Side-chain replacements in a nanobody designed against a Xanthomonas protein

The target was a lytic transglycosylase domain-containing protein from Xanthomonas.

Target sequence: MLLEFMDLAQQCAPTVAPQTMAALVQVESGFNPYAVGVVDGRLARQPVNLEEAVATAQQLEAGGWNFSLGIAQVNRHNLPKYKLTYAQAFDACANLRVGRD

Starting nanobody, numbered sequentially: QVQLQESGGGLVQAGGSLTLSCAVSGLTLSALAVGWFRQAPGKEREFVAAISASGGSTYYTDSVKGRFTISRDNAKNTVFLQMNSLKPEDTAVYYCAASLIVYDGYFGPEEWYQYWGQGTQVTVSS

A model of the two together, with the target as the first chain:
Amino acid sequence: MLLEFMDLAQQCAPTVAPQTMAALVQVESGFNPYAVGVVDGRLARQPVNLEEAVATAQQLEAGGWNFSLGIAQVNRHNLPKYKLTYAQAFDACANLRVGRD
Amino acid sequence: QVQLQESGGGLVQAGGSLTLSCAVSGLTLSALAVGWFRQAPGKEREFVAAISASGGSTYYTDSVKGRFTISRDNAKNTVFLQMNSLKPEDTAVYYCAASLIVYDGYFGPEEWYQYWGQGTQVTVSS
Repeated sequence: MLLEFMDLAQQCAPTVAPQTMAALVQVESGFNPYAVGVVDGRLARQPVNLEEAVATAQQLEAGGWNFSLGIAQVNRHNLPKYKLTYAQAFDACANLRVGRD
Repeated sequence: QVQLQESGGGLVQAGGSLTLSCAVSGLTLSALAVGWFRQAPGKEREFVAAISASGGSTYYTDSVKGRFTISRDNAKNTVFLQMNSLKPEDTAVYYCAASLIVYDGYFGPEEWYQYWGQGTQVTVSS
């Protein structure tokens, strides 16, 4: 798992040392690519697959919540800058790429 | 998109039993904490029972403890309220409510629940 993550981090965010990225991802999501963090709130349960994660993000948006998505916890307000959909934001590689900035 | 639909209400004799169901669509039930509320004629809507998203915690208002049981069946995407030993004072419209975002406890005021059903009438005759 950690070695597999190191390969992913090197491929997807090569400008950040893999050990630095691993430490960030551990704190942000515990290596969960479907993690959703709500500002000033807590989900009743974290999503366990992409379908749930996208549905959850859509409901949070409809309710006016601020939240962060995916393995590196990219904030929803940054997704338009990178032209990412919610589904794409939960992709670990795309999330890491955006999160390195 | 999240929708809740209550069913199972009706007329029952005092001392009888009734099972209410709350079918959830638009999001998997396991993502939601669920509560039941009721409103008797001329009274404020009051909390009855709640079950956590994990299913590990349940809460009941004092007047129903030992008589009502809340449960969830994630495969059916449905929450149940088993009501035993019914009394005329249990007569009310029963609402299921769900929370995607939790606050301290599932027992909180009705404003802490983001999704609501339309209600089902329970009438307990003496």

All structures and outcomes were computed predictions, and none was measured in the laboratory.

1. Replacing L with F at position 100, in the binder's CDR3, appeared detrimental to predicted binding. Neither this design nor its parent, the starting nanobody, could be placed reliably on the target, so contacts offered no explanation. The parent was retained.

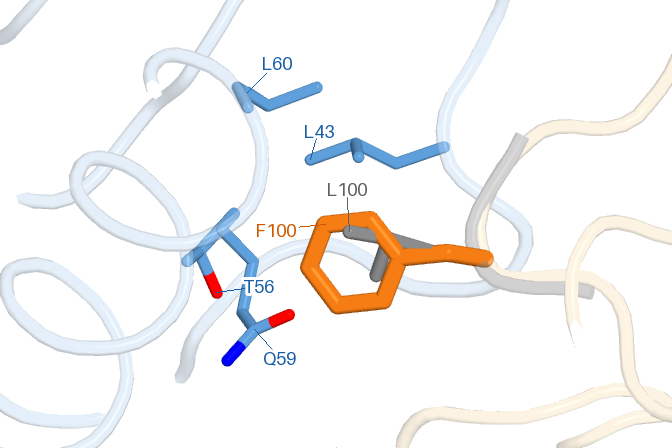
L to F at binder position 100 near target L43, T56, Q59 and L60, with the old side chain gray, the new one orange and target residues blue. The close-ups each come from a single predicted structure, whose polar contacts are dashed; the description keeps to bonds found in a majority of the models.

2. For the design combining A to Y at position 31 and A to V at 33 (CDR1) with Y to L at 103 (CDR3), the predicted verdict was an impaired binder. Its placement remained uncertain, and no single replacement could be blamed. None was kept.

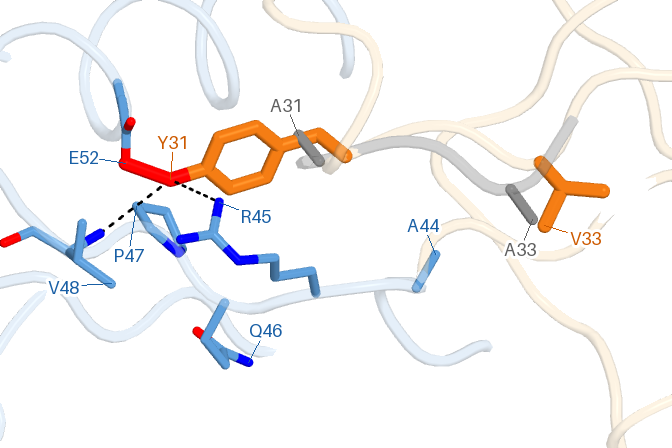
A to Y at position 31 and A to V at 33, with target A44, R45, P47 and E52.

3. With I to V at position 101 (CDR3), the binder was predicted to bind far more readily. A credible pose emerged, with V101 resting against target V38, G41 and W65. Valine is also branched and nonpolar but has one carbon fewer, suggesting that this patch suited a compact side chain. This design became the parent.

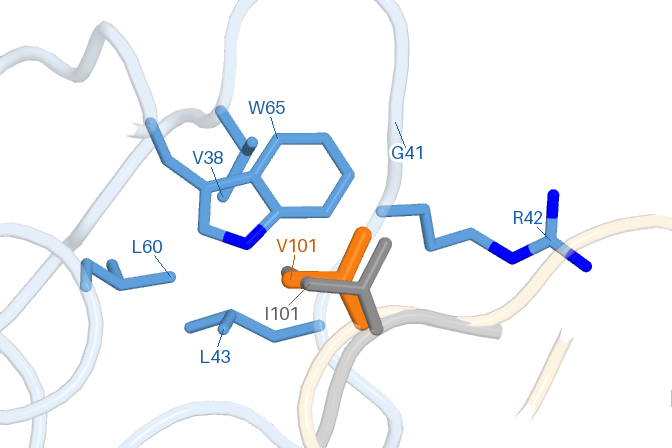
I to V at position 101, with target V38, G41, L43 and W65.

4. Replacing L with H at position 32 (CDR1) appeared strongly detrimental to predicted binding, and was discarded. Binder L32 had only grazed target A44, yet with histidine the pose became unreliable. So slight a contact did not explain the loss, though leucine may have supported the loop's shape.

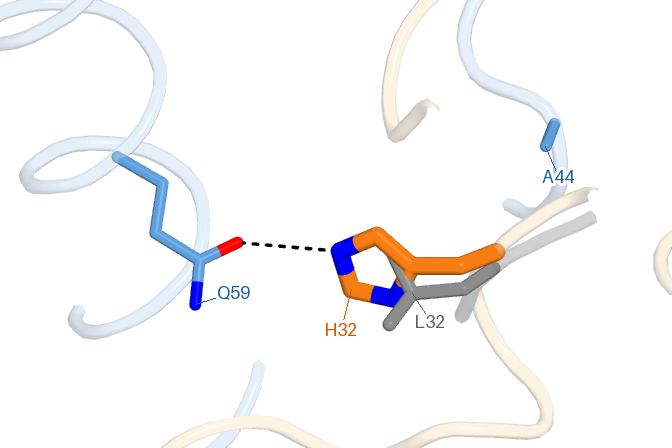
L to H at position 32, with target A44 and Q59.

5. For V to Q at position 101, the predicted verdict was a severely impaired binder. Valine had lain against target V38, G41 and W65, whereas glutamine gave no dependable pose. A longer side chain ending in a polar amide probably suited this largely nonpolar patch poorly. Valine was retained.

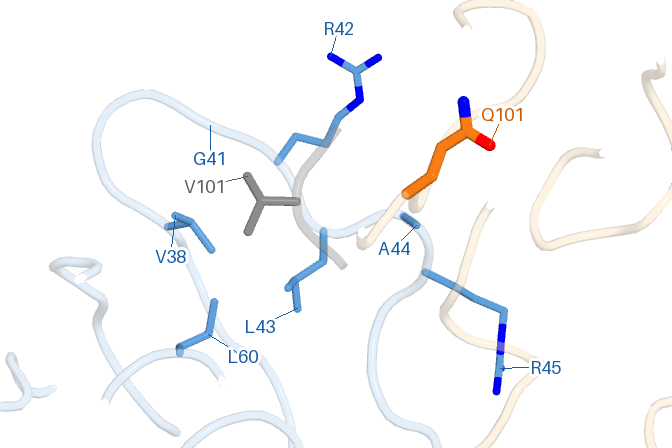
V to Q at position 101, laid onto the parent's pose, with target V38, G41, L43 and L60.

6. With A to L at position 31, the binder was expected to bind more readily. Alanine had brushed target A44 and R45, while the longer leucine reached E52, plausibly covering that residue's nonpolar stem. In CDR3, binder L100 exchanged target T56 for Q59 and V101 lost target V38, so the gain may also have reflected a small repositioning. This design became the parent.

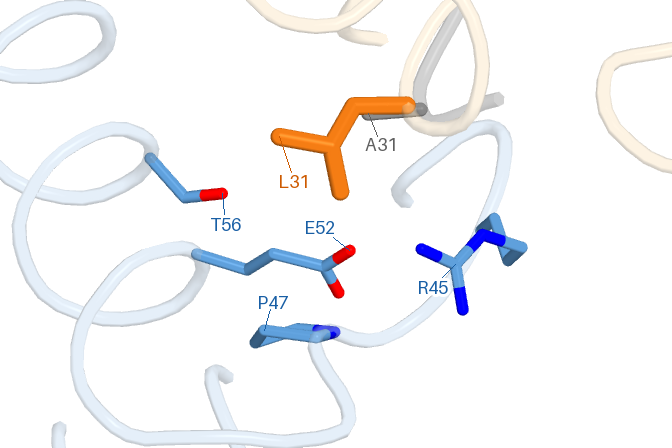
A to L at position 31, with target R45, P47, E52 and T56.

7. Replacing A with S at position 53 (CDR2) appeared inconsequential for predicted binding. Serine preserved the contact with target A44 and added a hydrogen bond to its backbone, but binder L100 lost target Q59. The new bond may merely have offset that loss or the cost of shedding water from a hydroxyl. The parent was unchanged.

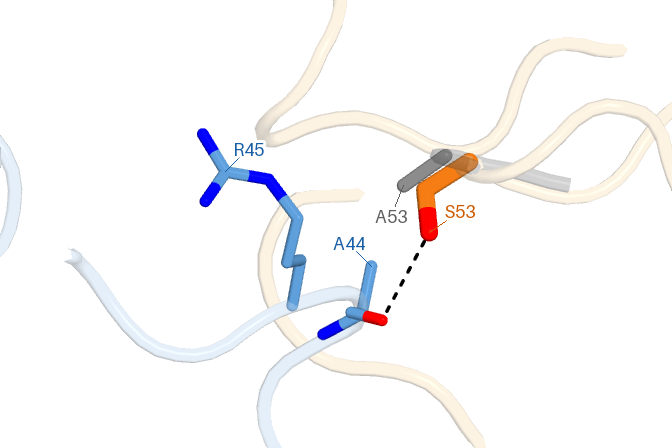
A to S at position 53, with target A44 and R45.

8. For L to I at position 27 and S to T at 30 (both CDR1), together with A to G at 53, the predicted verdict was an impaired binder. Binder I27 only skimmed target A55 and Q59, where leucine had sat snugly, and G53 lost target A44. Binder T30 kept both hydrogen bonds to target R45. Elsewhere, binder L31 gained target R45 and Y103 gained W65, but L100 lost L60. Thinner packing may have been responsible, although no replacement was isolated. All were discarded.

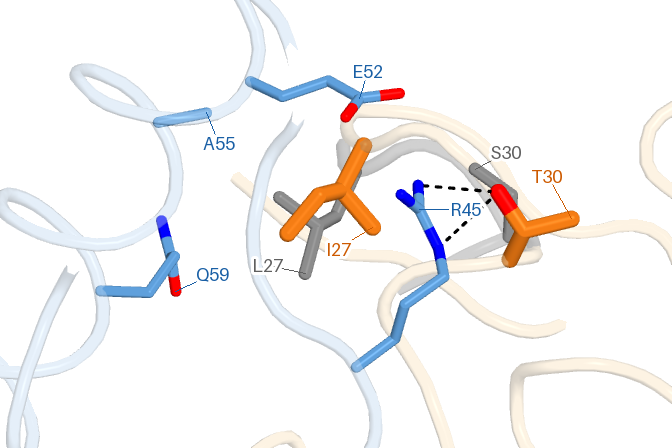
S to T at position 30 and L to I at 27, with target R45, E52, A55 and Q59.

9. With V to A at position 34 (CDR1), A to T at 53 and Y to R at 103, the binder was predicted to bind more readily. Position 34 made no lasting target contact before or after. The larger T53 touched target R45 as well as A44. Binder Y103 had only skirted target D40, G41 and W65, whereas R103 settled against W65, as arginine often does on aromatic rings. Credit could not be divided, and all three replacements entered the new parent.

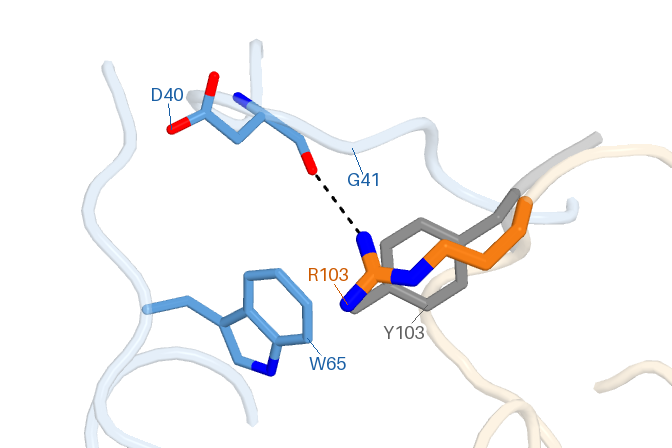
Y to R at position 103, with target D40, G41 and W65.

10. Replacing S with G at position 30 appeared inconsequential for predicted binding. The side-chain hydrogen bond to target R45 disappeared, while the one from the binder's backbone persisted, suggesting that the hydroxyl contributed little. The parent kept serine.

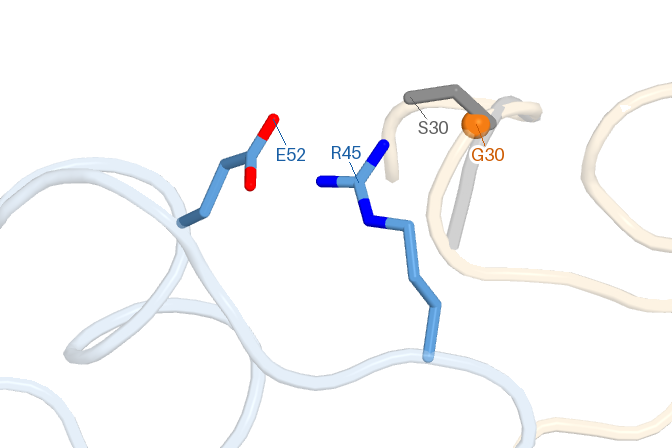
S to G at position 30, with target R45 and E52.

11. For three CDR3 replacements, L to Y at position 100, V to L at 101 and Y to D at 106, the predicted verdict was a severely impaired binder. Binder Y100 kept the backbone hydrogen bond with target A44 and the contact with Q59, but traded L43 and L60 for T56. Binder L101 retained target W65 and exchanged G41 for V38 and L43, while D106 lost tyrosine's faint contacts with target R42 and A44. Binder V2 also left target Q59, and L27 left A55, suggesting that the disturbance spread beyond CDR3. None was kept.

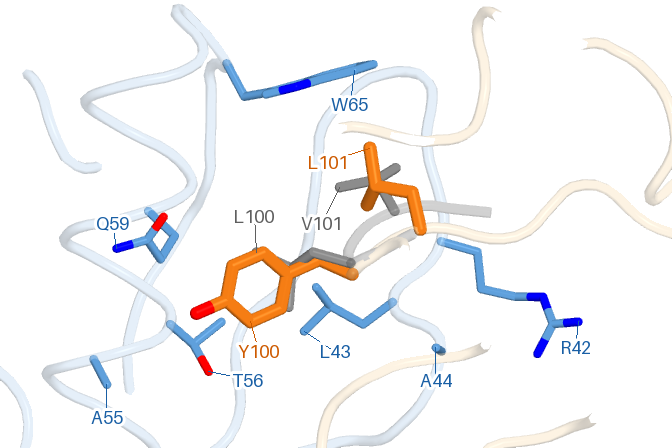
L to Y at position 100 and V to L at 101, with target L43, A44, T56, Q59 and W65.

12. With S to N at position 99, R to F at 103 and Y to M at 115, all in CDR3, the binder was expected to bind far less readily. Position 99 still only grazed target A44, and F103 still lay against target W65, though without arginine's charge. Binder M115 touched target Q59 but lacked tyrosine's hydrogen bond to it. Either lost polar group might have mattered, but the effects were not separable. The parent was retained.

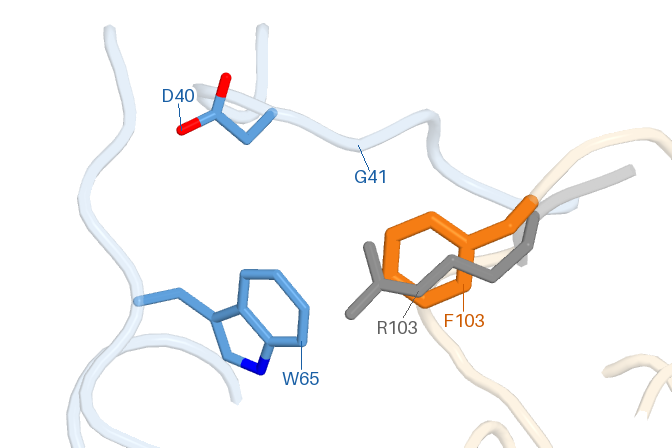
R to F at position 103, with target D40, G41 and W65.

13. Replacing L with W at position 27, L with Y at 31 and G with S at 105 (CDR3) appeared detrimental to predicted binding. Binder W27 added target T56 to A55 and Q59, while Y31 added target R45 and a hydrogen bond to E52. Position 105 stayed clear of the target. Binder Q114 gained target W65, but V2 lost Q59 and S30 lost its backbone hydrogen bond to R45. The bulky rings may have won contacts by displacing their neighbors. The design was discarded.

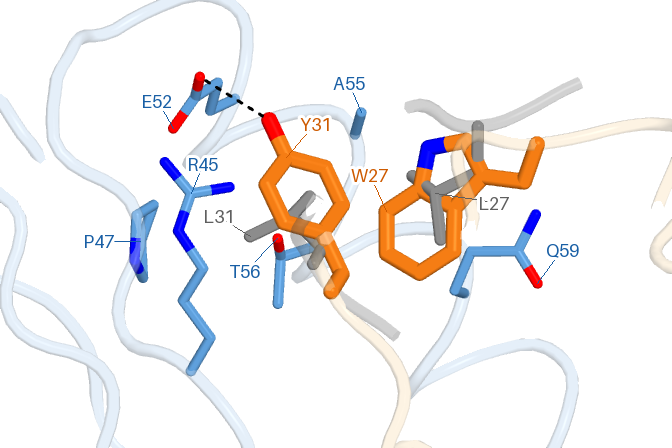
L to Y at position 31 and L to W at 27, with target R45, E52, A55, T56 and Q59.

14. For L to Y at position 100 alone, the predicted verdict was a severely impaired binder. As in design 11, tyrosine kept the bond to target A44 and contact with Q59 but left L43 and L60 for T56, while binder V2 and L27 lost target Q59 and A55, respectively. This replacement thus sufficed for a large loss. Since phenylalanine had also fared worse, albeit without a reliable pose, the site probably suited leucine better than an aromatic ring. Leucine was retained.

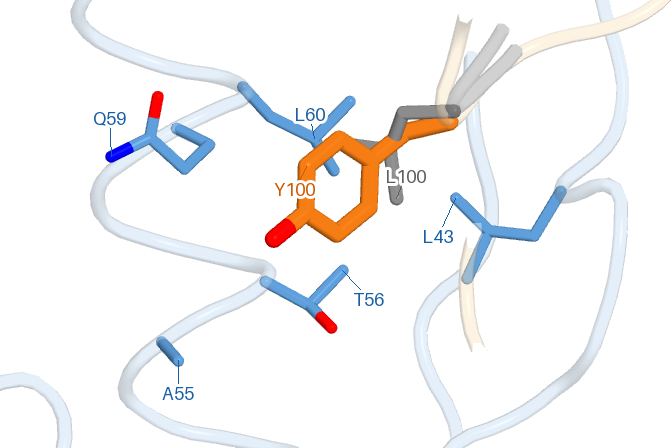
L to Y at position 100, with target L43, T56, Q59 and L60.

15. With L to I at position 31, the binder was predicted to bind less readily. Isoleucine still met target E52, but binder S30 switched its side-chain hydrogen bond from target R45 to E52, and binder V2 and L27 lost target Q59 and A55, respectively. Branching closer to the backbone may have shifted CDR1. The parent was unchanged.

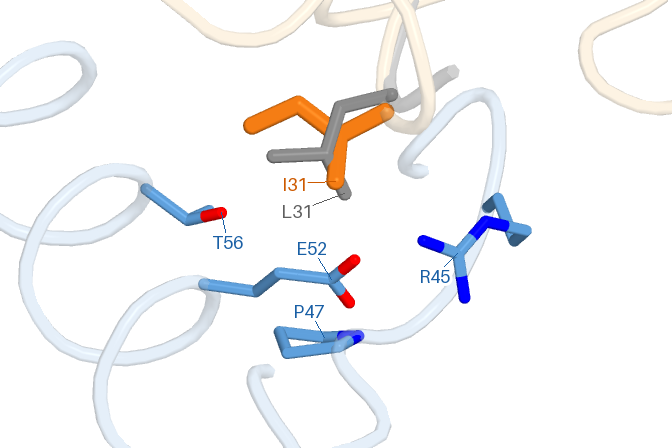
L to I at position 31, with target R45, P47, E52 and T56.

16. Replacing Y with N at position 106 appeared inconsequential for predicted binding. Tyrosine's marginal contacts with target R42 and A44 vanished, suggesting that they had contributed little. The replacement was not carried forward.

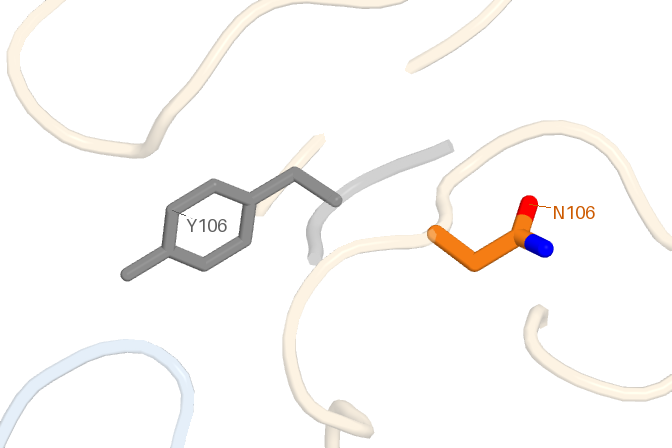
Y to N at position 106, with the parent laid onto the new pose and no target residue close enough to be drawn.

Design 9 was the best overall, with a confidently modelled interface and far better predicted binding than the starting nanobody. It carried A to L at position 31, V to A at 34, A to T at 53, I to V at 101 and Y to R at 103.

Final sequence: QVQLQESGGGLVQAGGSLTLSCAVSGLTLSLLAAGWFRQAPGKEREFVAAISTSGGSTYYTDSVKGRFTISRDNAKNTVFLQMNSLKPEDTAVYYCAASLVVRDGYFGPEEWYQYWGQGTQVTVSS

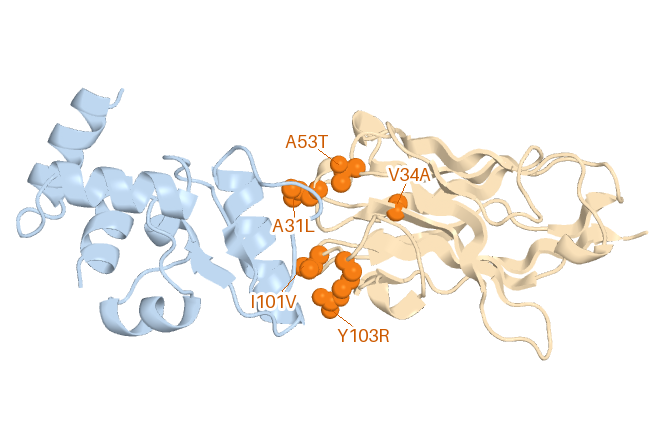
The final complex, with the target pale blue, the binder pale orange and side chains differing from the start as orange spheres.

The predictions favored a CDR3 that lay along the target's loop, with backbone hydrogen bonds from binder L100 to target A44 and from binder V102 to target R42. Position 100 called for leucine, against target L43, Q59 and L60, and position 101 for a compact nonpolar valine, against target G41 and W65. Binder R103 also covered target W65, and binder Y115 hydrogen-bonded to target Q59, although neither was tested alone.

Outside CDR3, the predictions favored leucine at position 31, against target E52. They also favored keeping binder L27 on target A55 and Q59, framework V2 on target Q59, and the backbone of position 30 bonded to target R45. Binder T53 met target A44 and R45, but its own contribution was unresolved. Glycine at 30 and asparagine at 106 were tolerated.

The predictions argued against aromatic rings at 100, glutamine or isoleucine at 101, histidine at 32 and isoleucine at 31. Extra hydrogen bonds or bulk brought no predicted benefit in designs that gave up existing contacts to gain them.